The target is a CHCH domain-containing protein from Stentor coeruleus: MAHRGFSGSSAPMSYKQCLLSKEMHFECLDEMKSENNYLCPDTWEAYKRWCPEDVRSRLHYMRKKDHYNRSIWSNNTNLG

The starting binder is a nanobody, numbered sequentially along its chain: QVQLVESGGGLVRTGGSLRLSCAASGSTLRKYIVKWYRQAPGLQREWIATILTEDIAAYASSVEGRFTGSRENEETVYLYLNNLEPEDTAVYYCEVSRYSGSPSYWGQGTQVTVSS

Here is the predicted structure of the unmutated complex.
Amino acid sequence: MAHRGFSGSSAPMSYKQCLLSKEMHFECLDEMKSENNYLCPDTWEAYKRWCPEDVRSRLHYMRKKDHYNRSIWSNNTNLG
Amino acid sequence: QVQLVESGGGLVRTGGSLRLSCAASGSTLRKYIVKWYRQAPGLQREWIATILTEDIAAYASSVEGRFTGSRENEETVYLYLNNLEPEDTAVYYCEVSRYSGSPSYWGQGTQVTVSS
Repeated sequence: MAHRGFSGSSAPMSYKQCLLSKEMHFECLDEMKSENNYLCPDTWEAYKRWCPEDVRSRLHYMRKKDHYNRSIWSNNTNLG
Repeated sequence: QVQLVESGGGLVRTGGSLRLSCAASGSTLRKYIVKWYRQAPGLQREWIATILTEDIAAYASSVEGRFTGSRENEETVYLYLNNLEPEDTAVYYCEVSRYSGSPSYWGQGTQVTVSS
């Protein structure tokens, strides 16, 4: 199936594309060690296209929770 | 450093098809974004496709429905050109980058010529 460009027309949400684009975008943010979406513009645009705003809000909430958990684990010498 | 080779260009009649490839020399393109551009004589280079995964790609309106990107292995990204028109005549380039867009690498291009 051909995809439309990243411009403003709505594409049908696909659960698979939303999750894949989220994974790529979060991987880019992790690599850049930053929460600034604009450091990862290509994955940001795909993520916005495939994941609606309400879904993205939930995913960013879960990302913050996950970072808190990782911070706890990385500060605990018993994990290493 | 990623070294890229575009290939698959050639001469084809209107309505014909070609498969372009963008291959990394001795490297994987996993976790890289592949973008395709083309440049016709006397015109500015035109973005035509961005391939994140085989399931996530974007196309310029001029090629949507006719061109399809594919990642069939970890070393090569393909761009299938179908139903070609004379206006598709150009040198086709791939650009490869990390998800952040930097650094990026370009191939030297492959010529596509579509005759009437």

Every structure and binding outcome here is predicted, not measured.

What does p.Tyr59Arg + p.Tyr99His + p.Ser100Gly do to the nanobody? In its CDR3 loop, Tyr99 lies against target Met24, Glu27, Cys28 and Thr43, and Ser100 against Met32. In CDR2, Tyr59 only grazes the target. Predicted binding is weaker, and no reliable pose emerges. Shrinking both CDR3 side chains may leave that partly oily patch poorly covered.

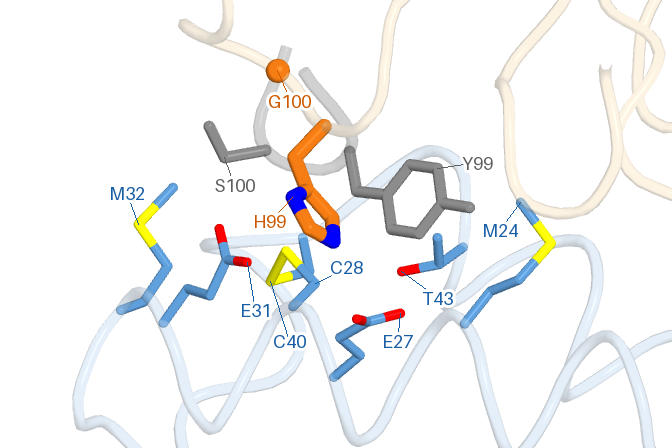
Binder swaps p.Tyr99His and p.Ser100Gly near target Met24, Cys28 and Met32, with old side chains gray, new ones orange and target residues blue. Here and below, any dashes link polar atoms that lie close in one sampled model; only those that persist from model to model count as bonds in the text.

How about p.Ile33Asn + p.Ala58Tyr + p.Tyr99Asp + p.Ser100Phe? Besides the same CDR3 pair, this changes CDR1's Ile33, which rests on target Asp42, and CDR2's Ala58, which meets target Gly5 and Phe6. The variant is expected to be a weaker binder than the start, and its placement is uncertain. Aspartate at 99 could be repelled by the target's nearby glutamates.

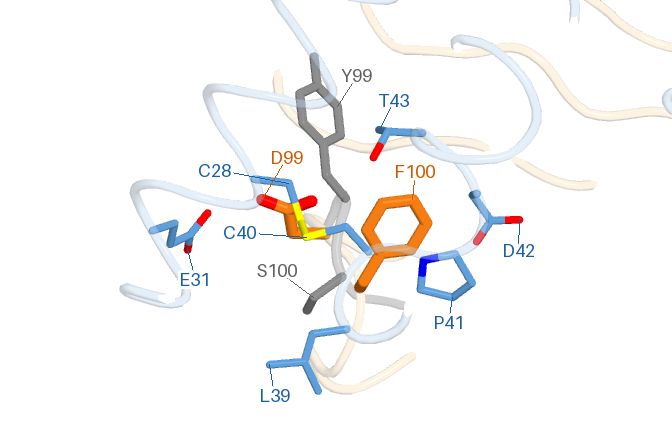
p.Ser100Phe and p.Tyr99Asp overlaid on the earlier pose, near target Cys28, Glu31 and Thr43.

What comes of p.Thr53Arg + p.Asp55Asn + p.Tyr59Val + p.Arg98Leu? Binder Thr53 touches target Met24, Asp55 makes a salt bridge to Lys16 and a backbone hydrogen bond to Gln17, and Arg98 pairs with Glu31. The set is predicted to destabilize the complex, leaving no clear pose. Removing two charge pairs at once is a plausible cause.

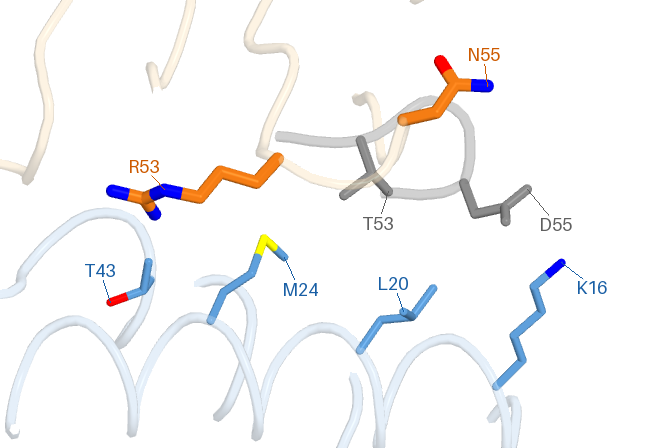
p.Asp55Asn and p.Thr53Arg overlaid on the earlier pose, near target Lys16 and Met24.

Where does p.Thr53Ser + p.Ala58Phe + p.Ser100Ala lead? The old side chains touch target Met24, the Gly5–Phe6 pair and Met32, respectively. This variant is predicted to bind more tightly and becomes the best design so far. The nanobody shifts, setting Phe58 against target Glu45, Ala46, Arg49 and Trp50. Ala100 meets target Pro41 and Leu39, forming a backbone hydrogen bond with the latter, while Ser53 makes no lasting contact. Covering that helical face with a hydrophobic ring probably helps, though the swaps are not tested separately.

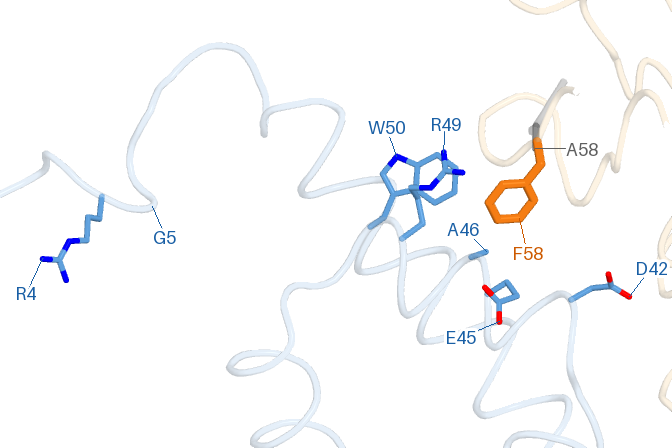
p.Ala58Phe with target Glu45, Ala46, Arg49 and Trp50.

What happens when this design takes p.Lys31Glu + p.Ser53Asn + p.Phe58Ile? Binder Lys31 brushes target Glu27, Ser53 is free, and Phe58 covers the helix around target Ala46. Predicted binding is weaker, with no dependable pose. Glu31 on the binder would face a like charge, and isoleucine may fit the helix less well.

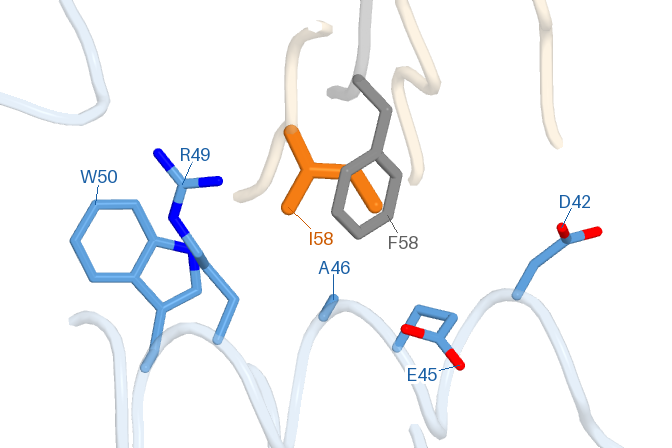
p.Phe58Ile near target Ala46, Arg49 and Trp50.

How does p.Ile33Leu + p.Leu52Lys + p.Ser53Ala + p.Arg98Met fare? CDR2's Leu52 sits on target Met24 and Thr43, while Ile33 still meets Asp42 and Arg98 still pairs with Glu31. It is expected to be a far weaker binder, and the prediction cannot place it firmly. Putting a charge against methionine while deleting a salt bridge may explain the drop.

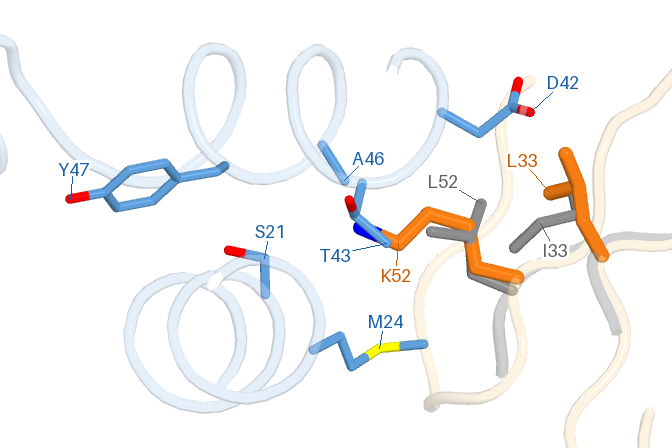
p.Leu52Lys and p.Ile33Leu overlaid on the earlier pose, near target Met24, Asp42 and Thr43.

And p.Leu52Arg + p.Asp55Glu + p.Phe58Asn? Binder Leu52 and Phe58 cover target Met24 and Ala46, and Asp55 keeps its backbone bond to Gln17. The variant is predicted to bind much more weakly, without a settled pose. Two hydrophobic contact residues turn polar, which likely costs buried surface.

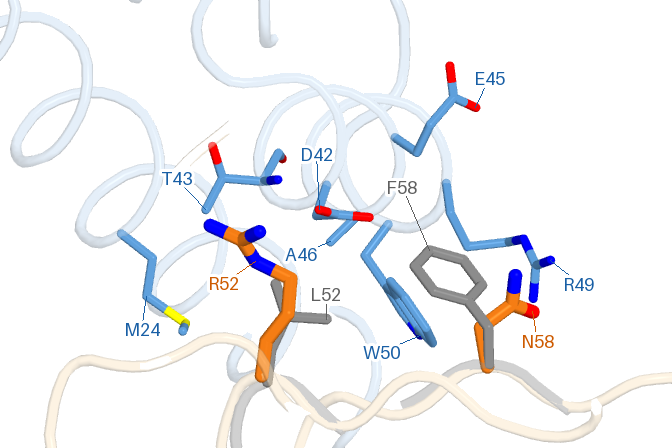
p.Phe58Asn and p.Leu52Arg overlaid on the earlier pose, near target Met24, Ala46 and Trp50.

What about p.Ile33Arg + p.Leu52Arg + p.Phe58Glu + p.Tyr99Leu? Along with Leu52 and Phe58, this replaces Ile33, beside target Asp42, and Tyr99, now on target Met32. It is far inferior by the score and has no trustworthy pose. The target offers partners for the new charges, but burying them probably costs more than pairing could repay.

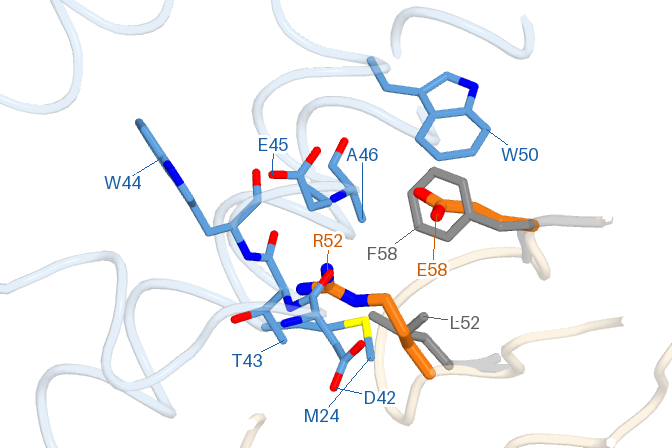
p.Phe58Glu and p.Leu52Arg overlaid on the earlier pose, near target Met24, Asp42 and Glu45.

How does CDR2 respond to p.Leu52Trp + p.Ile56Gln + p.Ala57Phe? Leu52 lies on target Met24 and Thr43, Ile56 touches Gln17, Leu20 and Trp50, and Ala57 skims Trp50. Predicted binding is much weaker, and the pose is unresolved. The two rings may crowd the interface, while glutamine is a poor match for target Leu20.

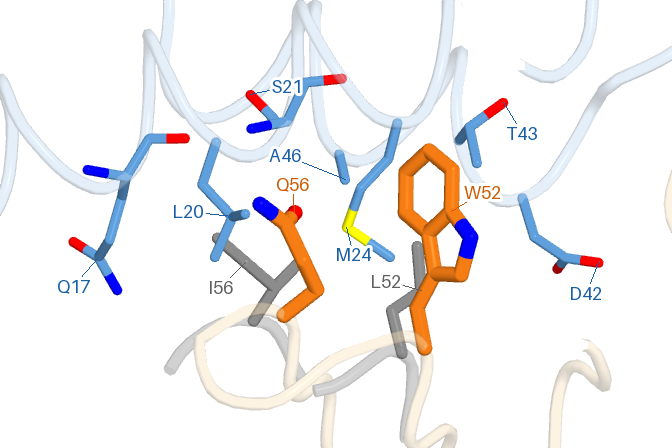
p.Leu52Trp and p.Ile56Gln overlaid on the earlier pose, near target Gln17, Leu20 and Met24.

What follows from p.Ile33His + p.Ile56Phe + p.Tyr99Val? These binder positions meet target Asp42, the patch around Leu20, and Met32, respectively. The result is expected to be a weaker binder. In a shifted pose, His33 hydrogen-bonds to target Asp42, Phe56 adds Ser21, Met24 and Ala46, and Val99 keeps Met32. However, binder Asp55 loses its bond to target Gln17, and Phe58 leaves Trp50. The larger ring at 56 may gain its contacts by displacing its neighbors.

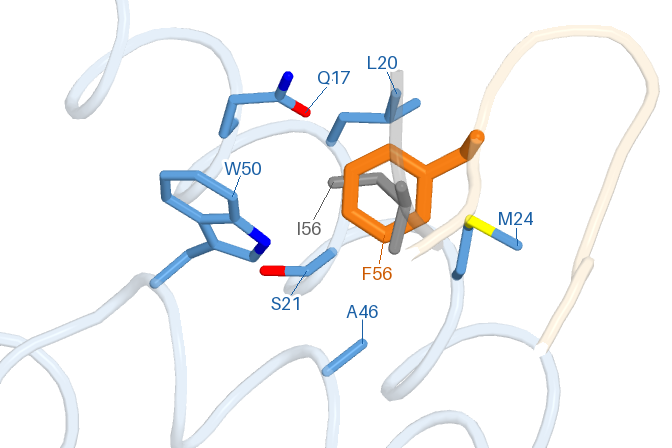
p.Ile56Phe among target Leu20, Met24, Ala46 and Trp50.

What is the effect of p.Lys35Phe + p.Asp55Asn + p.Ile56Val? CDR1's Lys35 forms a salt bridge with target Asp42, while Asp55 and Ile56 meet the target around Gln17. The swaps are predicted to destabilize the complex greatly, and no convincing pose remains. Depriving target Asp42 of its positive partner is one likely reason.

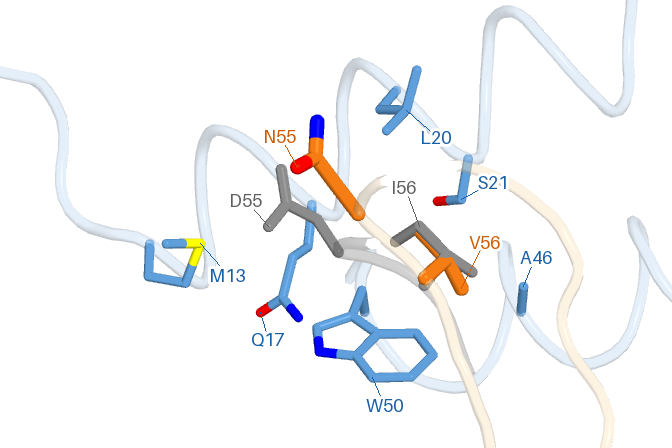
p.Ile56Val and p.Asp55Asn overlaid on the earlier pose, near target Gln17 and Leu20.

How does p.Ser53Tyr + p.Phe58Thr + p.Arg98Lys + p.Tyr99Phe compare? Ser53 has no regular partner, Phe58 covers the helix around target Ala46, and Arg98 and Tyr99 meet target Glu31 and Met32. Predicted binding is far weaker, with the placement in doubt. The CDR3 swaps are conservative, so suspicion falls on small, polar threonine at 58.

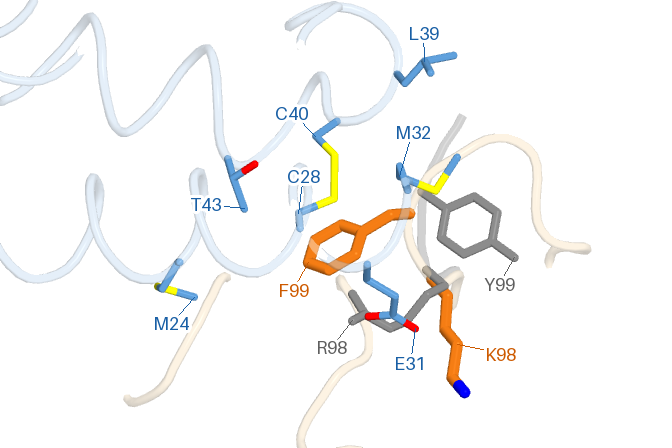
p.Tyr99Phe and p.Arg98Lys overlaid on the earlier pose, near target Glu31 and Met32.

What does p.Ser53Trp + p.Phe58Leu + p.Ser97His + p.Ser102Gly bring? Of these binder residues, only Phe58 touches the target consistently, at Glu45, Ala46, Arg49 and Trp50. The variant is expected to be a stronger binder and replaces the best design so far. Trp53 reaches target Met24, His97 hydrogen-bonds to Asp42, Leu58 keeps the old contacts except Trp50, and Gly102 stays clear. Binder Glu54 and Ile56 also close on target Met24, although Asp55 loses its backbone bond. Better burial of the methionine and another partner for the aspartate may share the credit.

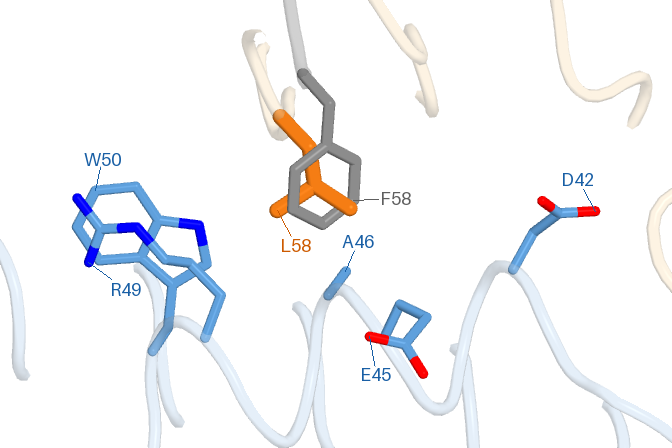
p.Phe58Leu with target Glu45, Ala46, Arg49 and Trp50.

From there, what does p.Trp53Ser + p.Ala57Ile + p.His97Arg do? Trp53 covers target Met24, Ala57 grazes Trp50, and His97 bonds to Asp42. The variant is predicted to bind more weakly. Ser53 scarcely reaches the methionine, Ile57 adds little, and Arg97 finds no stable partner despite its charge. Binder Arg98 also loses its salt bridge. This supports a role for Trp53 or His97 without separating them.

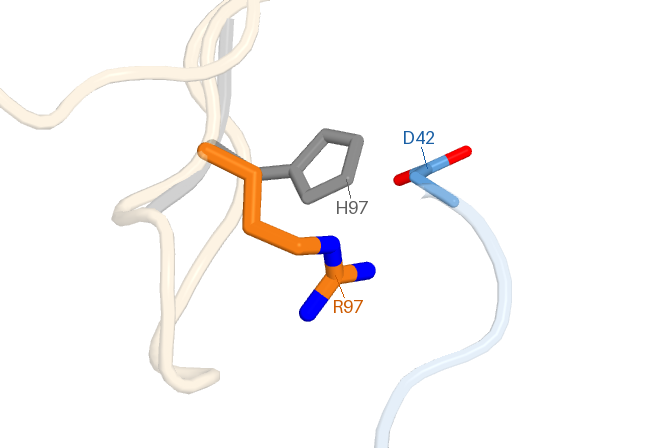
p.His97Arg near target Asp42.

What about p.Leu52Phe + p.Leu58Tyr + p.Tyr99His? Leu52 touches target Met24, Thr43 and Ala46, and Leu58 spans Glu45, Ala46 and Arg49. Tyr99 now lies on target Glu27 and Cys28 and hydrogen-bonds to Glu31. The combination is far inferior by the score and yields no credible pose. A ring may be too bulky at 52, though the other swaps could contribute.

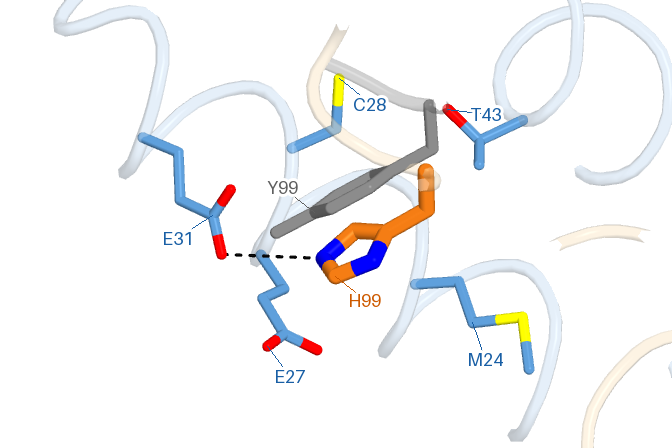
p.Tyr99His near target Glu27, Cys28 and Glu31.

How does p.Thr28Ser + p.Arg30Ser + p.Tyr99Ile turn out? CDR1's Thr28 and Arg30 make no persistent contact, while Tyr99 meets target Glu27, Cys28 and Glu31. The swaps are predicted to stabilize the complex and are kept. Ile99 nestles among target Met24, Glu27, Cys28 and Thr43, binder Ala100 gains target Cys28, and both serines stay off the interface. Binder Lys31 and Arg98 lose their salt bridges, so snug hydrophobic packing may matter more here than those charge pairs.

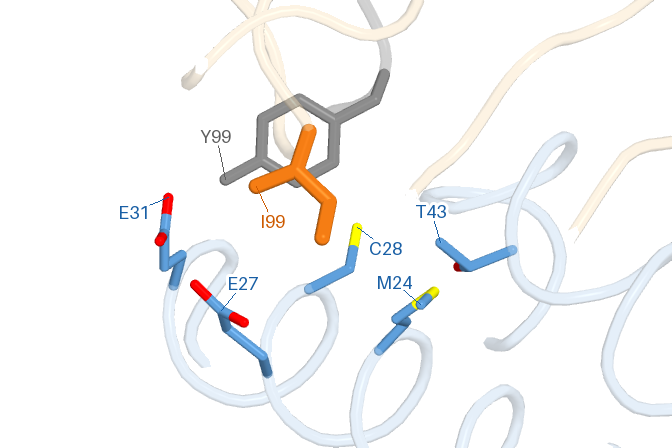
p.Tyr99Ile among target Met24, Glu27, Cys28 and Thr43.

That round gives the best design overall, expected to be a far stronger binder than the start, with moderate confidence in its interface: QVQLVESGGGLVRTGGSLRLSCAASGSSLSKYIVKWYRQAPGLQREWIATILWEDIALYASSVEGRFTGSRENEETVYLYLNNLEPEDTAVYYCEVHRIAGGPSYWGQGTQVTVSS

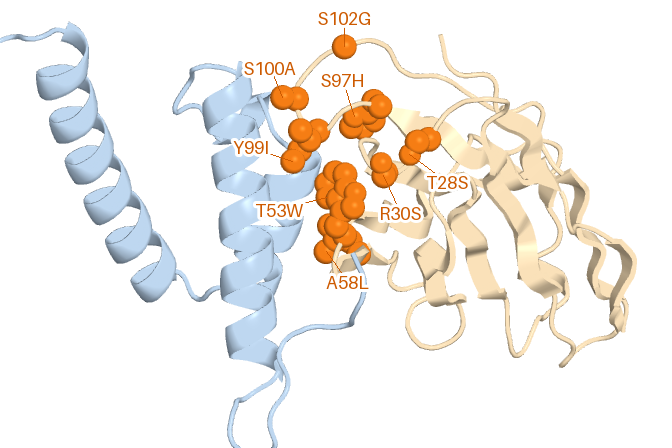
The final complex, with the target pale blue, the binder pale orange and side chains that differ from the start as orange spheres.

For this target, the predictions favor hydrophobic cover over its helices. Binder Leu52, Trp53 and Ile56 surround target Met24, with Ile56 also reaching Leu20. Compact Ile99 and small Ala100 fit around target Cys28, and leucine or phenylalanine at 58 suits the face around Ala46. Target Asp42 is the polar anchor, paired with binder Lys35 and hydrogen-bonded to His97, while framework Glu64 adds a salt bridge to target Arg49.

The predictions disfavor charged or aromatic residues at 52, polar ones at 58, and removal of Lys35. Every round changes several positions, so these preferences are inferences from combinations.